# Reworking a Nanobody Surface, Substitution by Substitution

The target is a Trm112 family protein from Sutterella; the sequence shown may be one domain of it.

Target: MTQRIPDFLVCPVCKGKLIAGKSEAAASPEELLCPACALAFPIQDGIPMMLAQDARKLSDEEAAKVKLEAERLSGKAPRPGQF

Starting nanobody, the first template, numbered sequentially: QVQLVESGGGPVEAGGSLRLSCAASGRTDSISVMAWFRQAPGKEREFLSVLLKFLSTASIADSVKGRFTMSRDPAKITVYLQMNGLKPEDTAVYYCAANTFVLLPHIRRVNGYDDWGQGTQVTVSS

A model of the two together, with the target as the first chain:
């Protein structure tokens, strides 16, 4: 079951919604991506690093993929999960 | 309202292991973060570990990294603290804490958490 990003985690630049960035091997997200700002925020040792100074700029190719993924997810609301 | 109940504490010899449990009940569907702290006699409450619900990996305090791990039961609102290689300085009351949200600068601080258990005593003899 896909874990959704908590509502209190937002882009520190634009306050927009984030989407998960994860490699296929990962059990949970490795980055939090802001499609609007084209930024990626790392998750280090179980803690999201949510400062503008922590962000990596997405390449043009990455930004396009992230924007498309954000559009795909916009209609999906996961059920409230157990912890 | 959320109720947290710790268990699994007790006396243990140095070098030994204990596994603490924290069971949550009540309005648990909104819990997004759970953490372990401890308080040794005469000291302030110390952060040990935290697990955000959407992640599979907990953050562990450097002072206990390699000896302590945190995990959760996927079927319940229950988290565990596995403590290995216990030392007399690990003697403390161990607390479980939870919140519906956390300000990230407060994630390792007592004031980041609204719900607390009553604690379980761990006593490590030499």
């Amino acid at each position: 079951m896909t874990q959704r990003i908590p509502d209190f985690l937002v882009c520190p630049v634009c306050k927009g919604k984030l989407i998960a960035g994860k490699s296929e091997a990962a059990a949970s997200p490795e980055e939090l991506l802001c499609p609007a700002c084209a930024l990626a925020f790392p998750i280090q040792d179980g803690i999201p690093m949510m400062l503008a100074q922590d962000a990596r700029k997405l390449s043009d190719e990455e930004a396009a993929k992230v924007k498309l993924e954000a559009e795909r997810l916009s209609g999906k609301a996961p059920r409230p999960g157990q912890f | 309202q959320v109720q947290l109940v710790e268990s699994g504490g007790g006396p243990v010899e140095a070098g030994g292991s204990l596994r603490l449990s924290c069971a949550a009940s009540g309005r648990t569907d909104s819990i997004s973060v759970m953490a372990w702290f401890r308080q040794a006699p005469g000291k302030e409450r110390e952060f040990l570990s935290v697990l955000l619900k959407f992640l599979s990996t907990a953050s562990i305090a450097d002072s206990v990294k390699g000896r302590f791990t945190m995990s959760r039961d996927p079927a319940k609102i229950t988290v565990y603290l596995q403590m290995n290689g216990l030392k007399p300085e690990d003697t403390a009351v161990y607390y479980c804490a939870a919140n519906t949200f956390v300000l990230l600068p407060h994630i390792r601080r007592v004031n980041g958490y609204d719900d607390w258990g009553q604690g379980t005593q761990v006593t490590v003899s030499s």

The structures and binding effects described here are all computed, not measured, so experiments might show something different.

## Leu52Phe with Lys53Met

Problem: Would Leu52Phe plus Lys53Met, neighbors in CDR2, be a step backward for this binder?

Solution: Yes, predicted binding worsens, and the template stays as it was. Leu52 sits against the target's Pro48, and Phe52 widens that contact to Gly46 and Ile47. Lys53, however, hydrogen-bonds to the backbone of the target's Gly81 and lies against Gln82 and Phe83, while Met53 holds nothing steadily. Losing that polar contact may outweigh the gain next door, but the pose also shifts and the pair cannot be separated here.

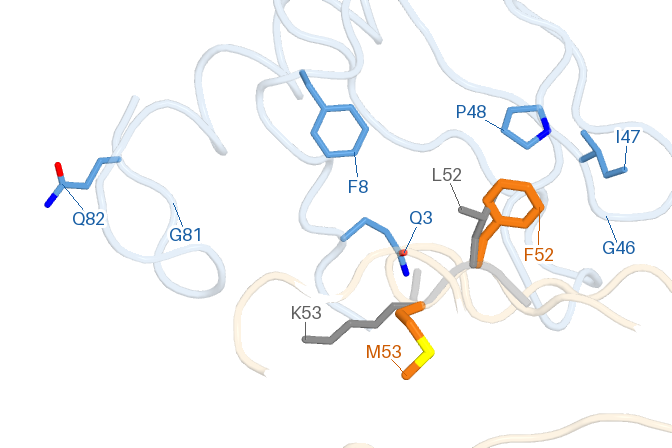
Predicted close-up of Leu52Phe and Lys53Met, with old side chains gray, new ones orange and target residues blue, including Gly46, Ile47, Pro48 and Gly81. Dashes in these pictures mark polar contacts in a single prediction; the text goes by what most predictions agree on, which may be fewer bonds.

## Phe101Asn

Problem: Would swapping the template for the Phe101Asn variant, changed in CDR3, improve our hit against the target?

Solution: No, the model sees a lateral change, and the template is kept. Phe101 rests on the target's Phe8, and Asn101 still does. An aromatic ring on a ring would normally look preferable to a small polar side chain, so this contact probably contributes little.

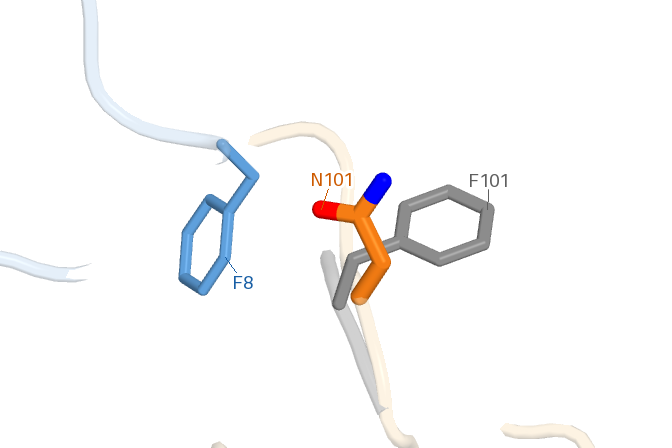
Predicted close-up of Phe101Asn beside the target's Phe8.

## Leu52Gly

Problem: Leu52Gly, in CDR2: good idea or bad idea for binding?

Solution: Bad idea; predicted binding drops sharply, and the template stands. Leu52 covers the target's Pro48. Glycine has no side chain to do that job, and the model cannot place this variant with confidence. The likely reason is lost hydrophobic contact, perhaps along with a floppier loop.

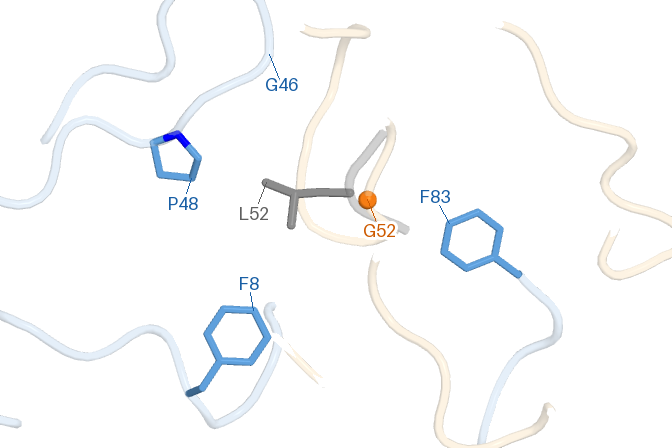
Leu52Gly laid onto the earlier design's predicted pose, near the target's Phe8, Gly46, Pro48 and Phe83.

## Ser56Tyr

Problem: Give me a call on Ser56Tyr, also in CDR2: keep, cut, or indifferent?

Solution: Cut; binding is predicted to worsen by a wide margin, so the template is unchanged. Ser56 makes two hydrogen bonds to the target's Ser28, one from its backbone and one from its side chain. With Tyr56 the model no longer settles on a reliable arrangement. Tyrosine can also hydrogen-bond, so size is the likelier problem: a bulky ring replaces a very small side chain.

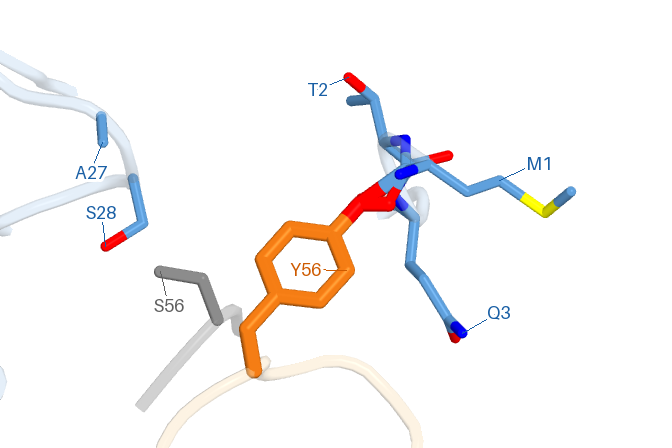
Predicted close-up of Ser56Tyr, with target residues including Gln3, Ala27 and Ser28.

## Leu51Gln

Problem: Is Leu51Gln, in CDR2, expected to increase the affinity of the binder for the target?

Solution: Yes, an increase is expected, and this variant becomes the new template. The contacts do not explain why. Leu51 only grazes the target's Phe83, and Gln51 makes no lasting contact at all. The benefit may come from something other than direct contact, but nothing here shows what.

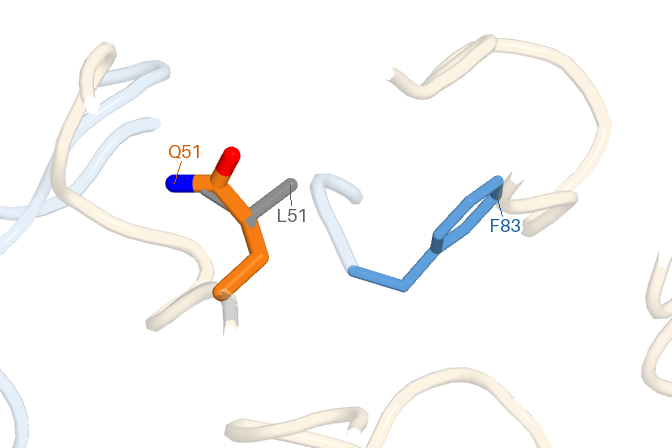
Predicted close-up of Leu51Gln near the target's Phe83.

## Ala58Pro

Problem: Ala58Pro, toward the end of CDR2: keep or toss, binding-wise?

Solution: Toss; the model predicts much worse binding, and the Gln51 template remains. Ala58 has only passing contact with the target's Asp45 and Gly46, so lost contact is a poor explanation. Proline restricts the backbone, which may disturb the shape of a loop whose neighbors do touch the target. The variant has no dependable predicted pose.

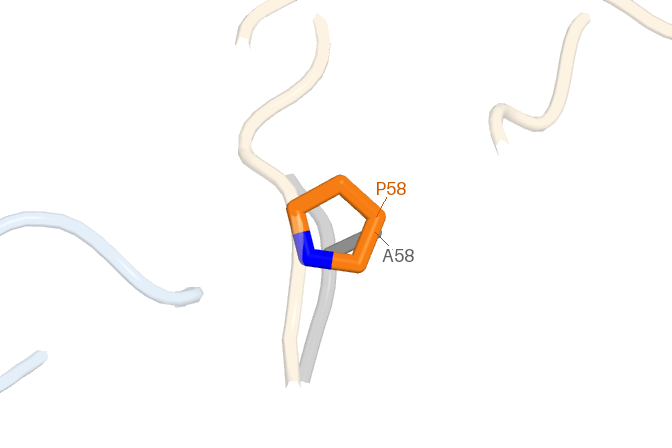
Predicted close-up of Ala58Pro, where no target residue is close enough to be drawn.

## Lys53Glu with Thr100Ser

Problem: Would Lys53Glu in CDR2, together with Thr100Ser in CDR3, be a step backward for this binder?

Solution: No, a step forward, by prediction, and both substitutions enter the template. In the Gln51 template, Lys53 has no stable partner. Glu53 forms salt bridges with the target's Arg4 and Arg79, hydrogen-bonds to the backbone of Gln82, and lies against Gly81, Gln82 and Phe83. Negative charge suits a site with two arginines, where lysine's positive charge does not. Residue 100 grazes Phe8 both before and after, so Glu53 is the likelier source of the gain, though the two were not tested apart.

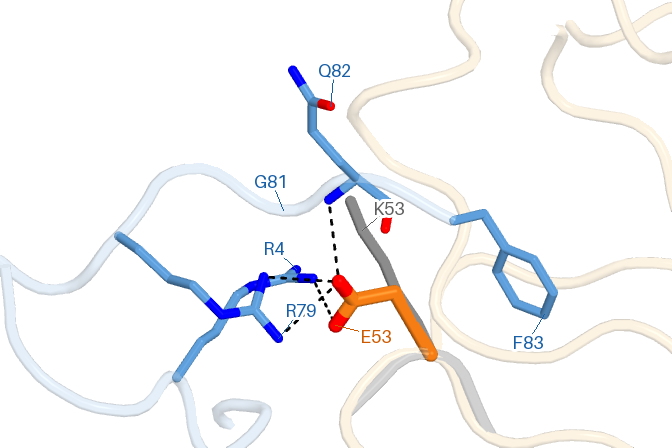
Predicted close-up of Lys53Glu with the target's Arg4, Arg79, Gly81, Gln82 and Phe83.

## Phe101Asn, on the Glu53 template

Problem: Would swapping the current template for the Phe101Asn variant improve our hit against the target?

Solution: No, it is again predicted to be a lateral move, and the template is retained. Asn101 keeps the contact with the target's Phe8, and the binder's Ser32 newly touches Pro6. Neither registers as a benefit, which again suggests that position 101 has little influence.

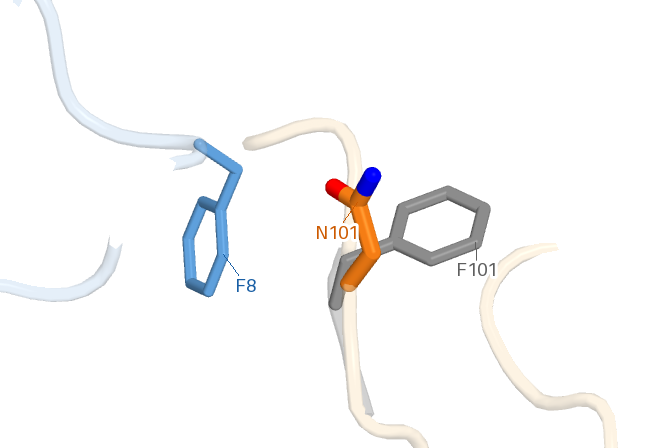
Predicted close-up of Phe101Asn on the newer template, beside the target's Phe8.

## Leu55Phe

Problem: Leu55Phe, in the middle of CDR2: good idea or bad idea for binding?

Solution: Bad idea; binding is predicted to fall steeply, and the template holds. Leu55 nestles among the target's Pro29, Ile43 and Gly46. Phe55 is just as hydrophobic but larger, and the model finds no trustworthy pose for it. The space around leucine is probably too tight for a ring.

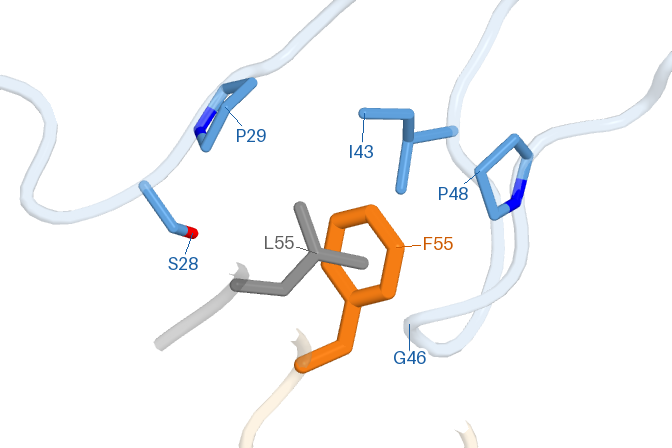
Predicted close-up of Leu55Phe, with target residues including Pro29, Ile43 and Gly46.

## Glu53Ala with Ile107Glu

Problem: Give me a call on Glu53Ala in CDR2 plus Ile107Glu in CDR3: keep, cut, or indifferent?

Solution: Cut; predicted binding is far worse, and the template carries on unchanged. Glu53 supplies the salt bridges to the target's Arg4 and Arg79, which alanine cannot make. Ile107 sits on the target's Ile47, where glutamate would set a charge against a greasy side chain. Either loss could hurt, but the pair does not reveal how much each contributes, and the predicted pose is unreliable.

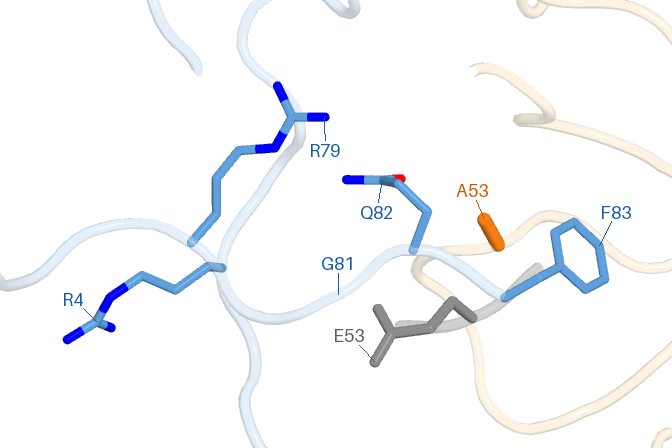
Predicted close-up of Glu53Ala with the target's Arg4, Arg79, Gly81, Gln82 and Phe83.

## Phe54Trp with Phe101Tyr

Problem: Are Phe54Trp in CDR2 and Phe101Tyr in CDR3 together expected to increase the affinity of the binder for the target?

Solution: No; a large decrease is expected, and the template is kept. Phe54 reaches the target's Ile5, Pro6, Leu9, Pro29 and Leu32, whereas Trp54 keeps only Pro6 and Leu9, and the pose shifts. Tyr101 still touches Phe8. Tryptophan may be too large for the space phenylalanine fills, although Tyr101 was never tested alone.

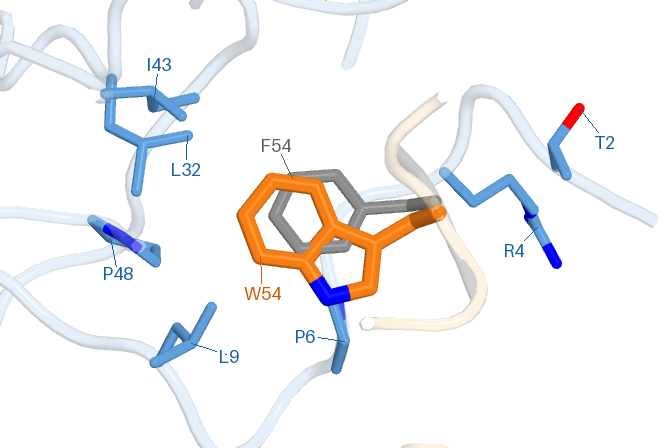
Predicted close-up of Phe54Trp, with target residues including Pro6, Leu9 and Leu32.

## Phe101Trp

Problem: Phe101Trp, in CDR3: keep or toss, binding-wise?

Solution: Either. Binding is predicted to be essentially unaffected, so the template does not change. Trp101 lies on the target's Phe8 as Phe101 does. Since small polar asparagine also made no difference here, the size and aromaticity of this side chain appear to matter little.

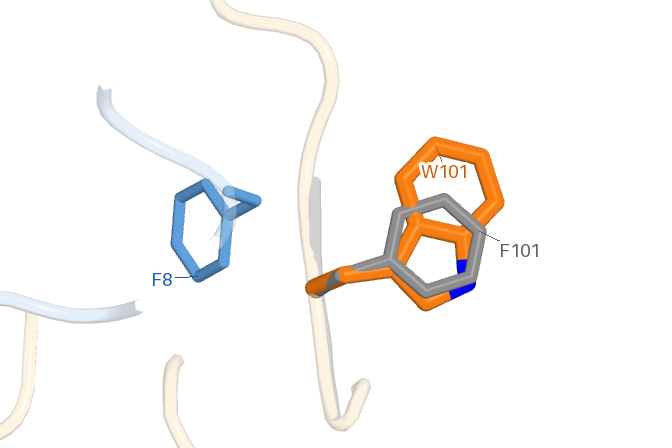
Predicted close-up of Phe101Trp beside the target's Phe8.

## Leu52Phe, on the Glu53 template

Problem: Would Leu52Phe, this time without a change at position 53, be a step backward for this binder?

Solution: No, a step forward in the model, and Phe52 joins the template. Leu52 touches only the target's Pro48, while Phe52 reaches Phe8 and Ile47 as well. The binder's Leu104 gives up its own contact with Pro48, and Ser32 gains one with Pro6. A larger hydrophobic surface is the probable advantage, now with Glu53 in place beside it.

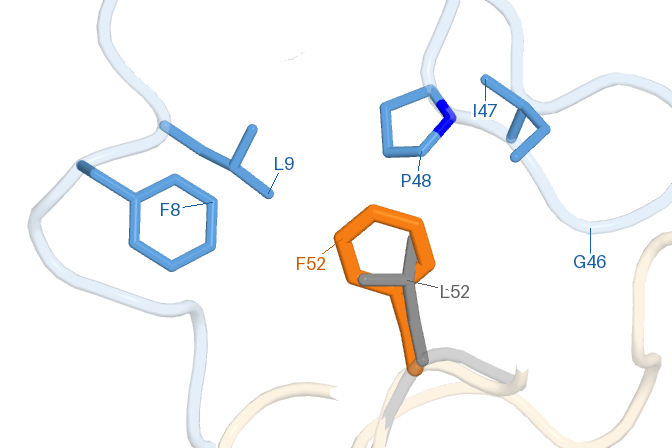
Predicted close-up of Leu52Phe, with target residues including Phe8, Ile47 and Pro48.

## Met34Phe

Problem: Would swapping the template for the Met34Phe variant, changed in CDR1, improve our hit against the target?

Solution: No, a predicted setback, and the template stays. Met34 lies against the target's Phe83, but Phe34 does not hold that contact. The binder's Ile31 and Gln51 also lose Phe83, and Glu53 loses its salt bridge with Arg79. The bulkier, stiffer ring may unsettle this whole corner.

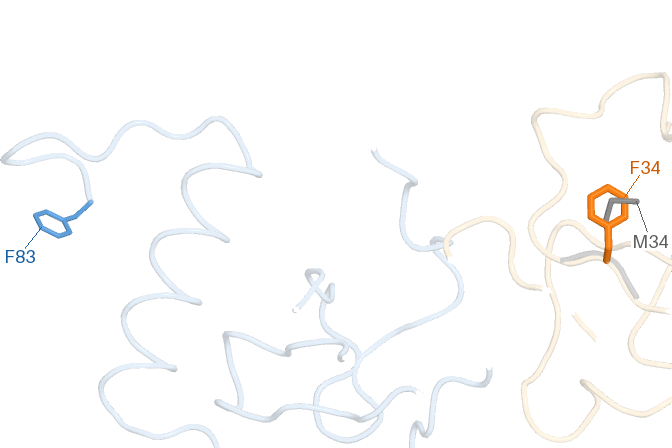
Predicted close-up of Met34Phe near the target's Phe83.

## Ile31Leu

Problem: Ile31Leu, in CDR1: good idea or bad idea for binding?

Solution: Neither, really. Predicted binding holds steady, and the template is left alone. Both side chains rest on the target's Phe83, as expected for two hydrophobic residues of equal size. The backbone of Leu31 also hydrogen-bonds to Arg4, with no visible benefit.

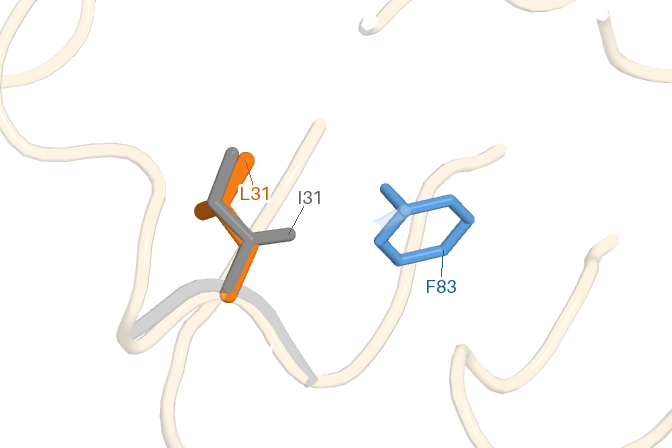
Predicted close-up of Ile31Leu near the target's Phe83.

## Gln51Arg with Phe54Glu

Problem: Give me a call on Gln51Arg plus Phe54Glu, both in CDR2: keep, cut, or indifferent?

Solution: Cut; binding is predicted to be far worse, and the template survives. Gln51 touches the target's Phe83, and Phe54 fills a largely hydrophobic patch that includes Ile5, Pro6, Leu9, Pro29 and Leu32. A charged glutamate is poorly suited to that patch. Arg51 may add to the damage, but the pair hides its share, and no pose is predicted with confidence.

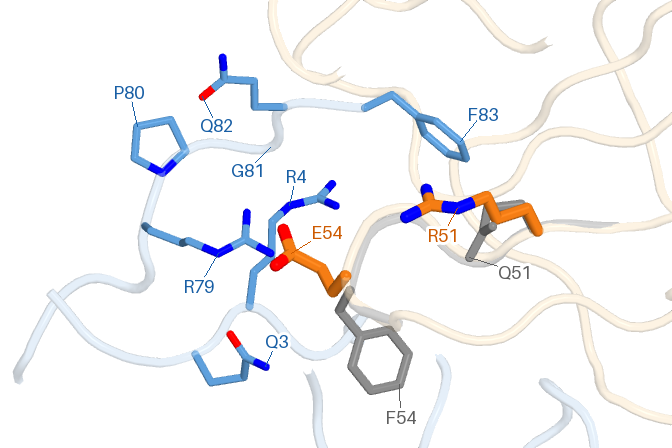
Phe54Glu and Gln51Arg laid onto the earlier design's predicted pose, with target residues including Arg4, Arg79 and Phe83.

## The Final Design

The last template is the overall best, predicted to bind far better than the start. It carries Leu51Gln, Leu52Phe, Lys53Glu and Thr100Ser.

Final nanobody: QVQLVESGGGPVEAGGSLRLSCAASGRTDSISVMAWFRQAPGKEREFLSVQFEFLSTASIADSVKGRFTMSRDPAKITVYLQMNGLKPEDTAVYYCAANSFVLLPHIRRVNGYDDWGQGTQVTVSS

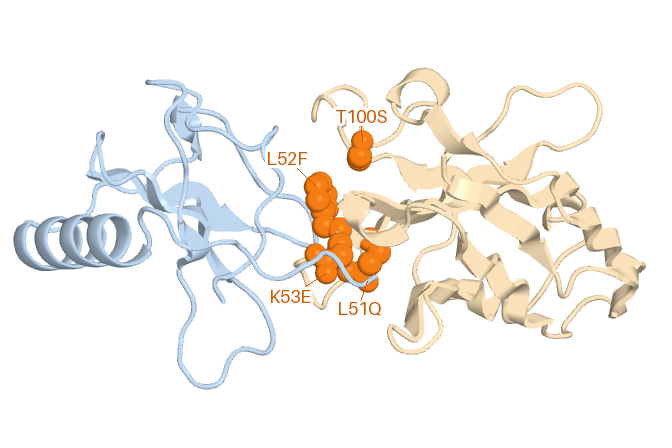
The whole predicted complex, target pale blue and binder pale orange, with side chains that differ from the start as orange spheres.

## What This Target Wants from a Binder

The predictions favor a CDR2-centered interface. Position 54 wants phenylalanine in the hydrophobic patch around the target's Pro6 and Leu9; tryptophan and glutamate each appeared in a pair that failed badly. Position 52 wants a broad hydrophobic side chain over Pro48. Phenylalanine helps beside Glu53, though not when paired with Met53, and glycine is best avoided.

Position 53 favors an acid facing Arg4 and Arg79, with the small doubt that Ser100 arrived alongside it. Leu55 and Ser56 should stay compact, and proline is a poor choice at 58. Glutamine is preferred to leucine at 51, for reasons the contacts leave open.

Around Phe83, Met34 is better kept than changed to phenylalanine, while isoleucine and leucine serve equally at 31. In CDR3, Ile107 suits Ile47, though its replacement by glutamate was tested only alongside the loss of Glu53. Position 101 accepts phenylalanine, asparagine or tryptophan alike, so effort is better spent elsewhere.